Minibinder variants against a Chitinophagaceae ribonuclease P protein

The starting design is a 68-residue minibinder that lays a loop and two helices against the protein component of ribonuclease P from Chitinophagaceae.

Target sequence: MAKPFGLGKKEKLKSRKQIDTLFASGKSFTVFPIRVTYRFVSSADEHHAQIGVTVSKRYFKKAVDRNKVKRLLREAYRLQKAELAGQLQQSKLKAYLFFIYTDKTIASFDVFKTAMSACLRKLQNKLATVHEDTV

Starting design: QNFGGDGEITEEEVRILLRENLEEFDELREMMRKAKGKKELAMLEEDLADAENTLPVLMEFMKQFENQ

Here is the predicted structure of the unmutated complex.
């Protein structure tokens, strides 16, 4: 259906720039001790999350400790990723997710699971908002 | 709520994370050379695969800063 009144080029450009910024830049939030950086993109054939995990060398000097933290992040994600994965499939979106451990000591796995659960719930809410805005 | 640690990732943050991820490749390869047994090697192989998977995620975030 044609618009009742055409928008000027500058007005369309502002709206498109705002939409591009929403999808183009990485956004972050923290549920201590996990910081999440995320970006959702439209994809023709890949509707899933691609993740990375890290911890700063500033906080953990030994590679074995950094590897241990990264394994805990991955396991906490793996156990709880299913609902987000289904939502991405339904929305035909790909997600790039980056999980950063922000504490100076290695927490119990229950802390990783609880924080990751909250991170994933927030991501699901943000994904619902992106889908709503594009309809 | 909140932007209270929320916001856009900065170029400096992404560059630091990229550098650290590349350094992780070297560290993991060295640990794999020194690995004592199949169990340790298998764990390190998973760590390396995750570091490899992390790189394209970081590159995706870096795209917004490489447009001049």
């Amino acid at each position: 259906m044609a618009k009742p009144f055409g928008l000027g080029k500058k007005e369309k450009l502002k709206s498109r720039k705002q939409i591009d910024t929403l999808f183009a830049s990485g956004k972050s939030f923290t549920v201590f001790p996990i910081r999440v950086t995320y970006r959702f993109v439209s994809s023709a054939d890949e509707h899933h999350a691609q993740i990375g995990v890290t911890v700063s060398k500033r906080y953990f000097k030994k590679a074995v400790d950094r590897n241990k933290v990264k394994r805990l992040l991955r396991e906490a994600y793996r156990l709880q990723k299913a609902e987000l994965a289904g939502q991405l499939q339904q929305s035909k979106l790909k997600a790039y997710l980056f999980f950063i451990y922000t504490d100076k000591t290695i927490a119990s796995f229950d802390v990783f699971k609880t924080a990751m659960s909250a991170c994933l719930r927030k991501l699901q809410n943000k994904l619902a908002t992106v889908h709503e805005d594009t309809v | 709520q909140n932007f209270g640690g929320d916001g856009e990732i900065t170029e400096e943050e992404v560059r630091i994370l990229l550098r650290e991820n590349l350094e992780e490749f070297d560290e993991l390869r060295e640990m794999m050379r020194k690995a004592k047994g199949k169990k340790e090697l298998a764990m390190l192989e998973e760590d390396l695969a995750d570091a490899e998977n992390t790189l394209p995620v970081l590159m995706e975030f870096m795209k917004q800063f490489e447009n001049q």

The binder's loop follows the target from Gly26 to Thr30. Acidic side chains on both helices face the target's Lys57, Arg66, Lys70, Arg71 and Arg74, while the later part of helix 2 covers the target's sheet around Tyr96 and Phe98. All structures and outcomes here are predictions, with no measured affinities behind them. Each design is made from and compared with the template, meaning the best design so far.

1. What does Gln64Met do at the end of helix 2? Result: It is predicted to be harmless, with no gain, so the template stays. Glutamine hydrogen-bonds to the backbone of target Ser25 and Gly26. Methionine instead rests against both and Arg39, apparently an even trade.

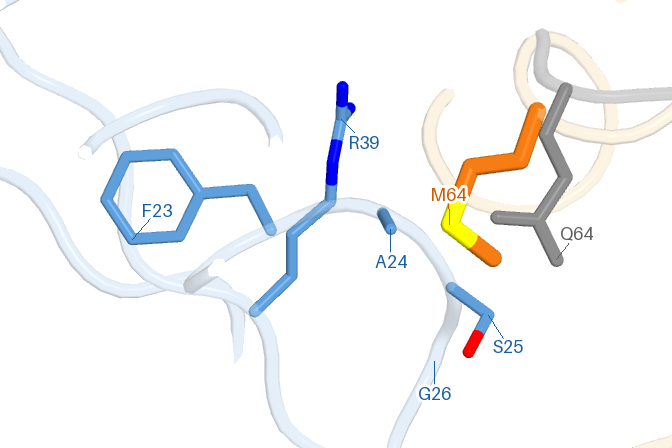
Gln64Met, with the old side chain gray, the new one orange, and target residues including Ser25, Gly26 and Arg39 blue. In every panel, a dashed line is a polar contact in that particular model; the text goes by what most predictions agree on, which may be fewer bonds.

2. Does shortening an acid in helix 1, Glu23Asp, matter? Result: The mutation is predicted to be neutral and is left behind. Either acid forms a salt bridge with target Lys57, suggesting that the extra reach is unnecessary.

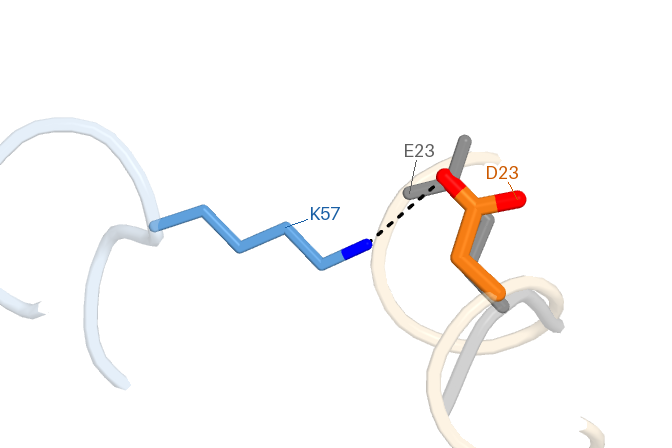
Glu23Asp beside target Lys57.

3. How do Asp6Ile in the loop and Met43Tyr in helix 2 fare? Result: They are predicted to be harmless but are not kept. Isoleucine lies against target Thr30 instead of Phe29, and tyrosine inherits methionine's contact with Arg71. The loop exchanges backbone pairing with target Gly26 and Ser28 for other hydrogen bonds.

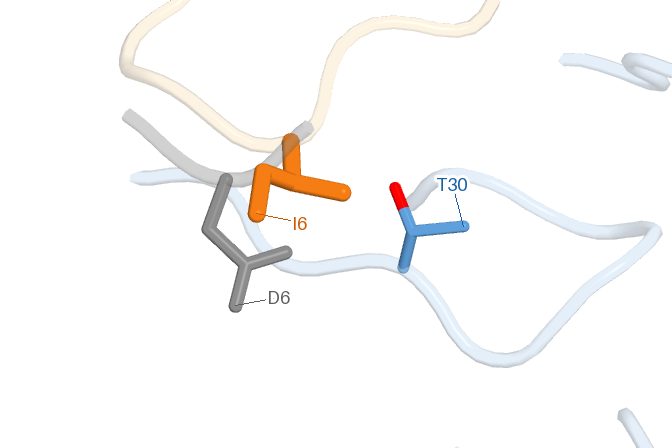
Asp6Ile near target Thr30, with the old binder laid onto the new pose.

4. What follows from Pro56Ile in helix 2? Result: This is predicted to be helpful and gives the new template. Both residues only graze target Gln50, but binder Asn21 gains a hydrogen bond to target Thr54, and binder Glu24 a salt bridge to target Lys57. Proline disrupts helical hydrogen bonding, so removing it may steady the helix.

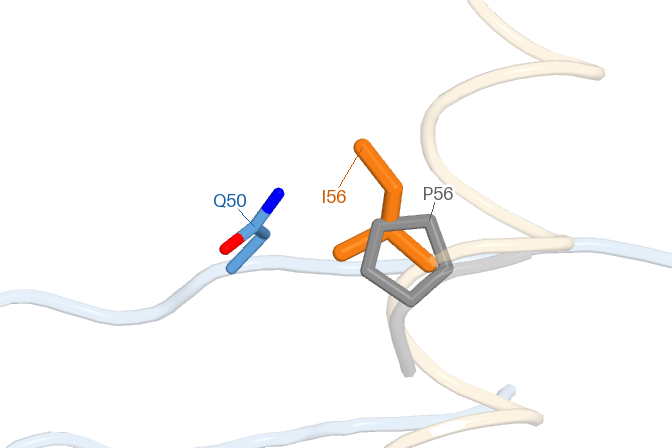
Pro56Ile beside target Gln50.

5. What if Asp6Val in the loop accompanies Asn21Phe in helix 1? Result: The pair is predicted to be harmful and is dropped. Valine loosens the contact with target Phe29, while phenylalanine forfeits the hydrogen bond to target Thr54 and finds no stable partner. Either loss could contribute.

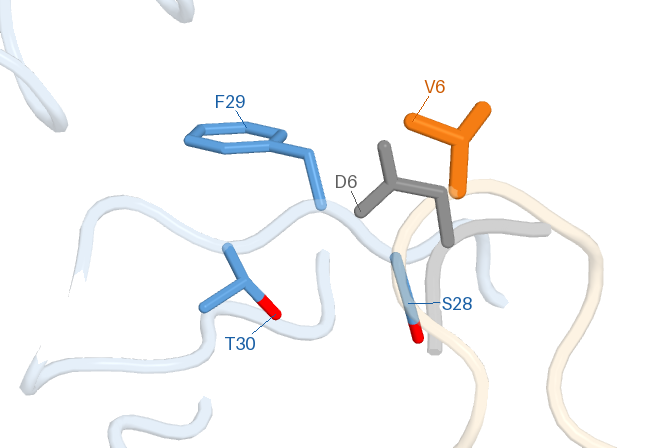
Asp6Val with target Ser28, Phe29 and Thr30.

6. How does helix 2 respond to Thr54Trp? Result: The mutation is predicted to be very harmful and is rejected. The binder's threonine sits against target Gly52 and Phe98 and hydrogen-bonds to the backbone of Val53. Tryptophan keeps the packing and also reaches target Thr54, but loses that bond. This spot probably suits a small hydroxyl-bearing side chain that can approach the strand closely.

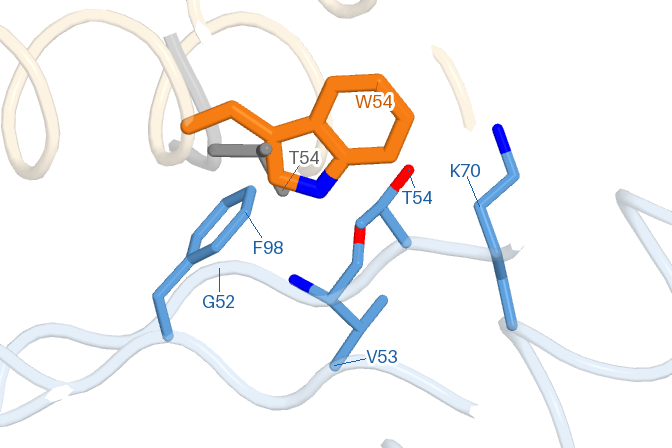
Binder Thr54Trp among target Gly52, Val53, Thr54, Lys70 and Phe98.

7. What about Gly5Tyr in the loop with Leu28His in helix 1? Result: Together they are predicted to be harmful, and the template stands. Tyrosine, like glycine, only brushes the target. Histidine adds a hydrogen bond to target Asn67, but binder Glu24 loses its bridge to target Lys57. These contacts leave the cause unclear.

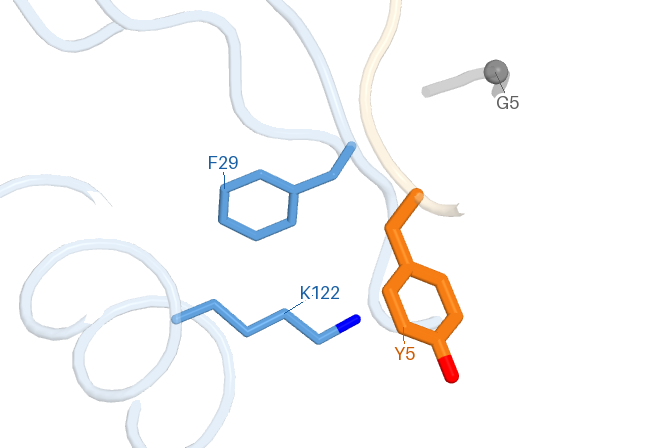
Gly5Tyr with target Phe29 and Lys122, the old binder overlaid on the new pose.

8. Do Gly4Tyr in the loop and Asp47Glu in helix 2 change anything? Result: They are predicted to be harmful and are discarded. Aspartate bridges target Arg71 and Arg74, whereas glutamate keeps Arg71 and trades Arg74 for Asn67. Tyrosine makes no lasting contact. The longer acid may fit the arginines poorly, or the loop may miss glycine's flexibility.

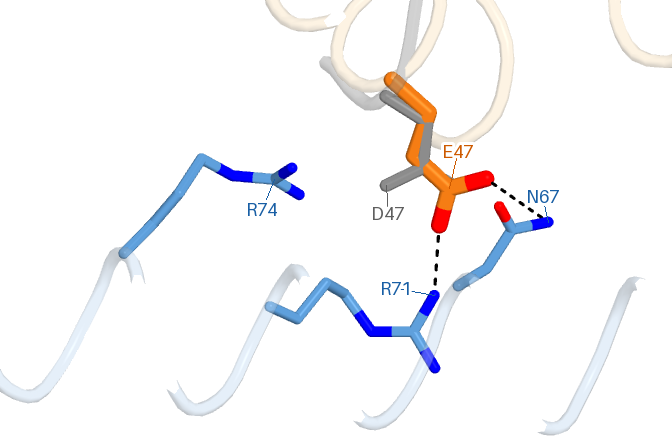
Asp47Glu with target Asn67, Arg71 and Arg74.

9. What comes of Gly7Tyr in the loop plus Gln64Asp in helix 2? Result: The prediction is neutral, so neither is retained. Tyrosine preserves the backbone pairing with target Ser28 and adds packing and a hydrogen bond to Arg35, while aspartate gains a salt bridge to target Arg39. The added contacts bring no evident benefit.

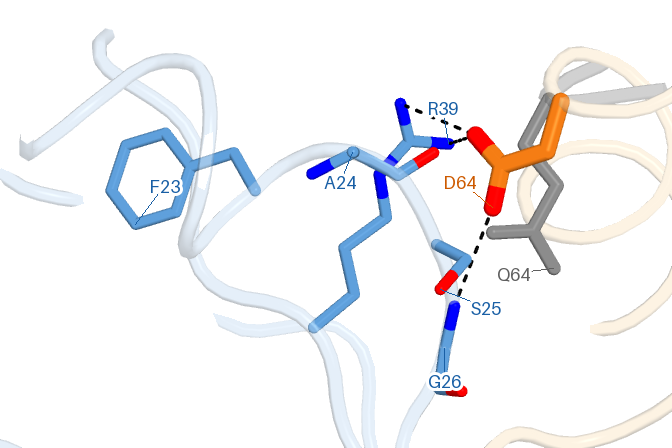
Gln64Asp near target Ser25, Gly26 and Arg39.

10. How do Leu58Ile and Phe61Val, both in helix 2, compare with the template? Result: They are predicted to be harmless, without displacing it. Isoleucine still meets target Phe98. Valine holds on to target Thr37, Tyr38 and Tyr96 but no longer reaches Gly26 or Arg39, so a smaller nonpolar group seems adequate.

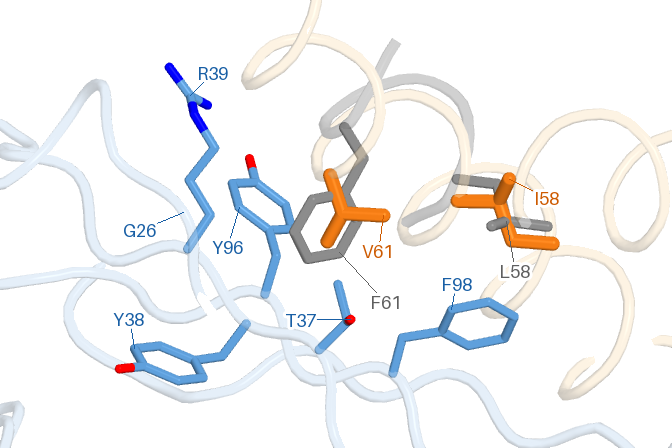
Phe61Val and Leu58Ile with target Gly26, Thr37, Tyr38, Arg39, Tyr96 and Phe98.

11. And Asn53Ile with Phe61Gln, on the same helix? Result: This combination is predicted to be very harmful and is abandoned. Binder position 53 stays at the fringe, while glutamine replaces phenylalanine's broad packing with a hydrogen bond to target Thr37. The loop also loses bonds to target Ser25, Lys27 and Ser28. Since valine is tolerated at 61, lost nonpolar cover is the likely cause, though neither mutation is tested alone.

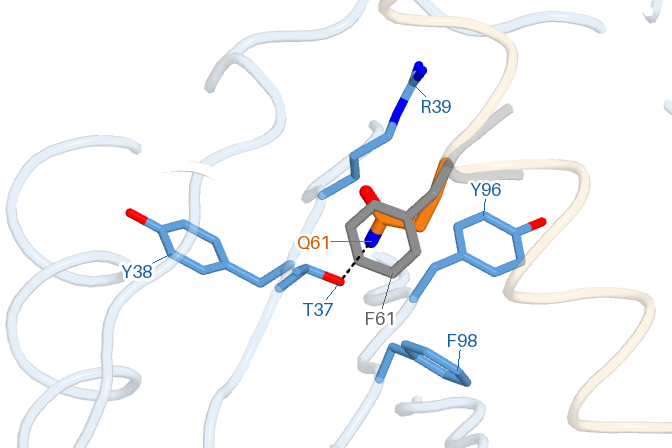
Phe61Gln near target Thr37, Tyr38 and Tyr96, with the old binder superimposed on the new pose.

12. What is the effect of Asp50Asn and Asn53Phe in helix 2? Result: No real change is predicted, and the template remains. Asparagine stays against target Arg74 and adds a hydrogen bond to it, while phenylalanine merely skims the surface near target Gln50 and Ile51.

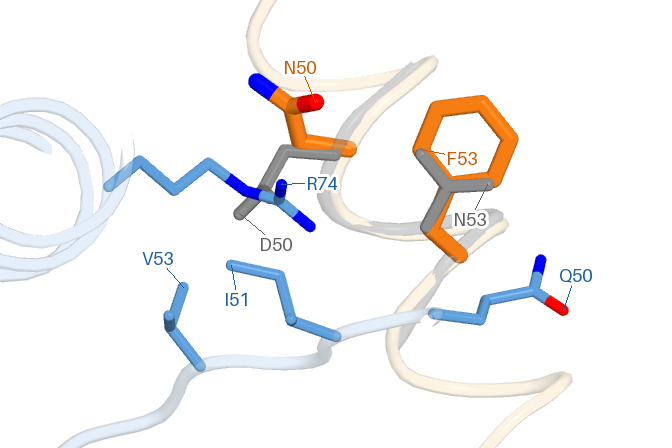
Asp50Asn and Asn53Phe with target Gln50, Ile51, Val53 and Arg74.

13. Where do Met43Asp and Gln64Thr, at opposite ends of helix 2, leave the design? Result: They are predicted to be harmless and are not carried forward. Aspartate largely gives up methionine's contact with target Arg71, forming no salt bridge despite its charge. Threonine loses the hydrogen bond to target Gly26 but nestles against Ala24, Ser25 and Arg39.

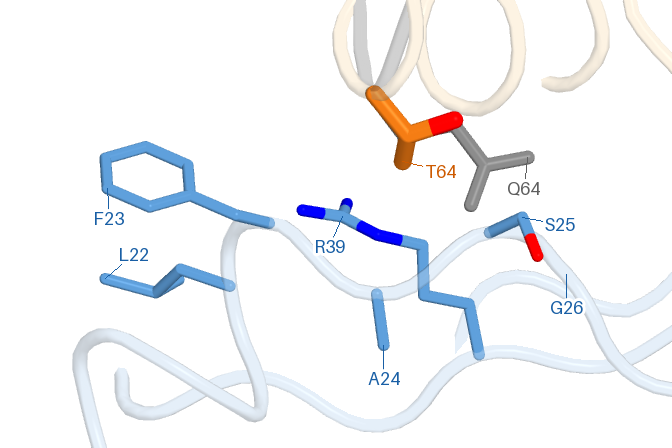
Gln64Thr near target Ala24, Ser25, Gly26 and Arg39.

14. What happens when Glu24Ser and Asp50Ser remove an acid from each helix? Result: The pair is predicted to be helpful, and this design becomes the template. Ser24 gives up salt bridges to target Lys57, Arg66 and Lys70, while Ser50 adds a hydrogen bond to target Arg74. Binder Glu20, Ile56 and Val57 now settle against target Lys57, Gln50 and Phe98, respectively. Better seating may outweigh the lost bridges, but neither serine can be credited alone.

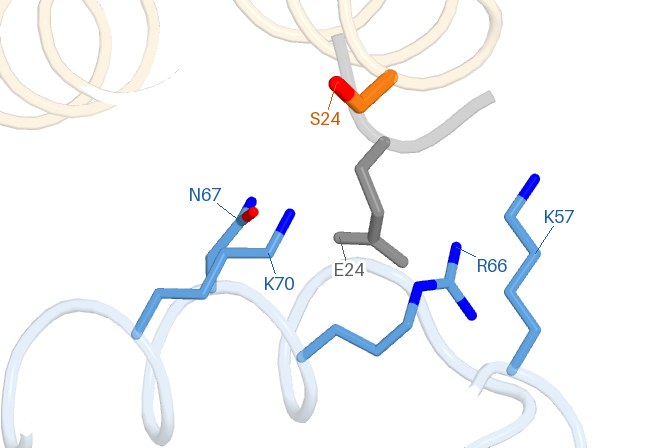
Glu24Ser with target Lys57, Arg66, Asn67 and Lys70.

15. What do Leu17Phe and Phe25Met do in helix 1? Result: Predicted to be helpful as a pair, both enter the template. Leucine touches target Phe98, whereas Phe17 spans target Thr54, Phe98 and Ile100. Binder Ser24 also gains a hydrogen bond to target Lys70. Wider coverage of the sheet is a plausible reason, although Met25, which like its predecessor has no consistent target contact, could act through the binder's fold.

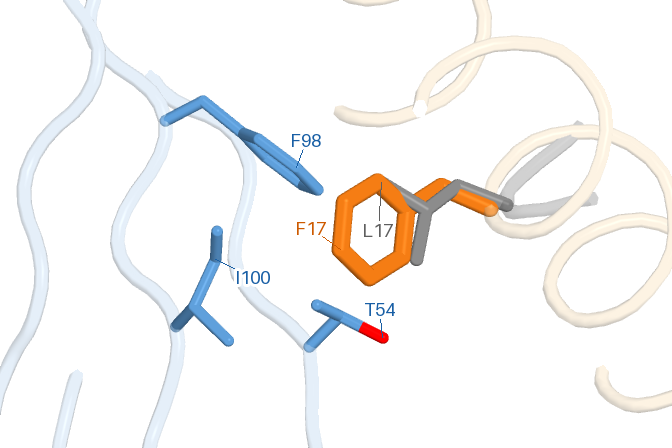
Leu17Phe with target Thr54, Phe98 and Ile100.

16. Does Gln1Glu at the binder's tip, with Ser50Gln in helix 2, make a difference? Result: The mutations are predicted to be neutral and are set aside. Glutamate turns a faint contact with target Arg58 into a salt bridge. Glutamine still leans on target Arg74 but lacks serine's hydrogen bond.

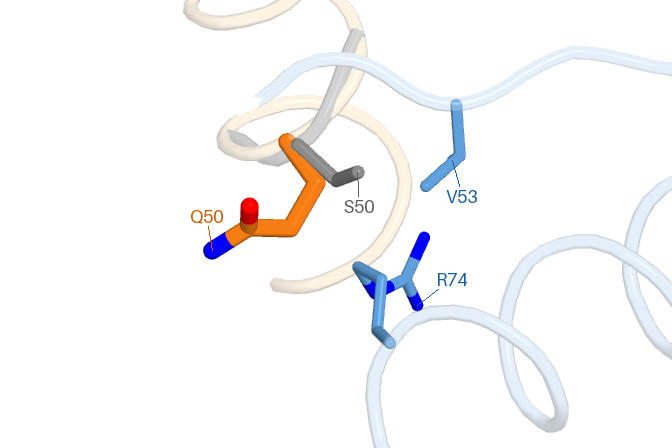
Ser50Gln beside target Val53 and Arg74.

17. How about Phe17Tyr and Glu20Gln in helix 1? Result: They are predicted to be harmless, leaving the template as it is. Tyrosine covers the same target residues as phenylalanine, suggesting that either ring serves. Glutamine lets go of target Lys57 at no apparent overall cost.

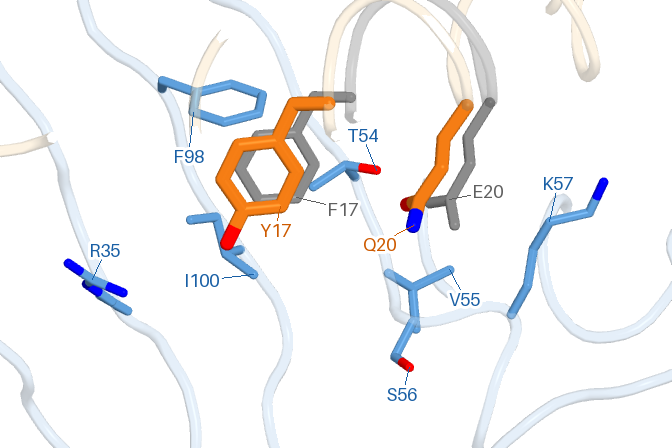
Phe17Tyr and Glu20Gln near target Thr54, Lys57, Phe98 and Ile100.

18. What if Ser50Gly removes a side chain from helix 2? Result: The mutation is predicted to be harmless, though it is not adopted. Both the hydrogen bond and the close packing with target Arg74 disappear, which implies that neither is essential.

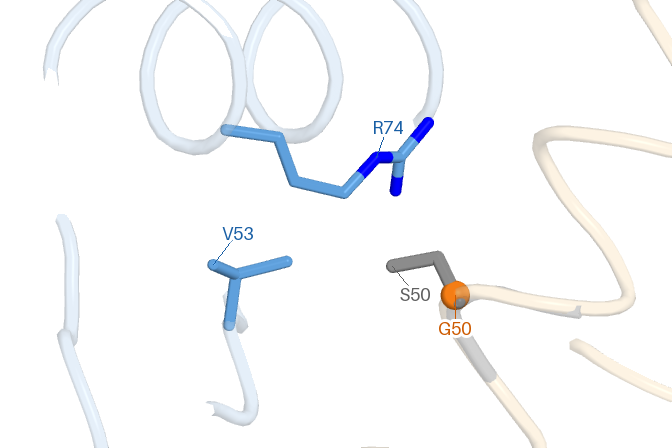
Ser50Gly beside target Val53 and Arg74.

The best overall is design 15, which carries Leu17Phe, Glu24Ser, Phe25Met, Asp50Ser and Pro56Ile. It is predicted to be far better than the start, and its interface is modelled with confidence.

Final design: QNFGGDGEITEEEVRIFLRENLESMDELREMMRKAKGKKELAMLEEDLASAENTLIVLMEFMKQFENQ

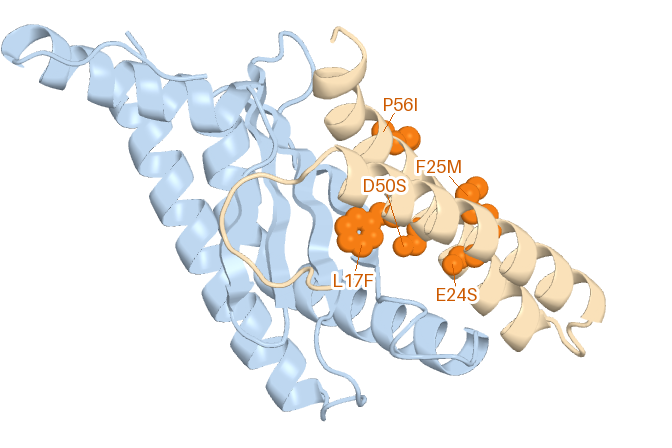
The whole final complex, with the target pale blue, the binder pale orange and side chains that differ from the start as orange spheres.

For this target, the predictions favor a binder that covers the sheet with nonpolar side chains: an aromatic ring at binder position 17 over target Phe98 and Ile100, leucine or isoleucine at 58, and phenylalanine or valine at 61. On helix 2 they also favor threonine at 54, bonded to the target's backbone, and isoleucine over proline at 56.

Facing the target's basic patch, the favored binder keeps acids at 23 and 27 and aspartate at 47, but needs none at 24 or 50. Binder positions 43, 50 and 64 accept varied side chains, and extra salt bridges do not reliably help. The predictions argue most strongly against tryptophan at 54 and, from a paired mutation, a polar residue at 61. With less certainty about which mutation is responsible, they also disfavor tyrosine at 4 with glutamate at 47, tyrosine at 5 with histidine at 28, and valine at 6 with phenylalanine at 21.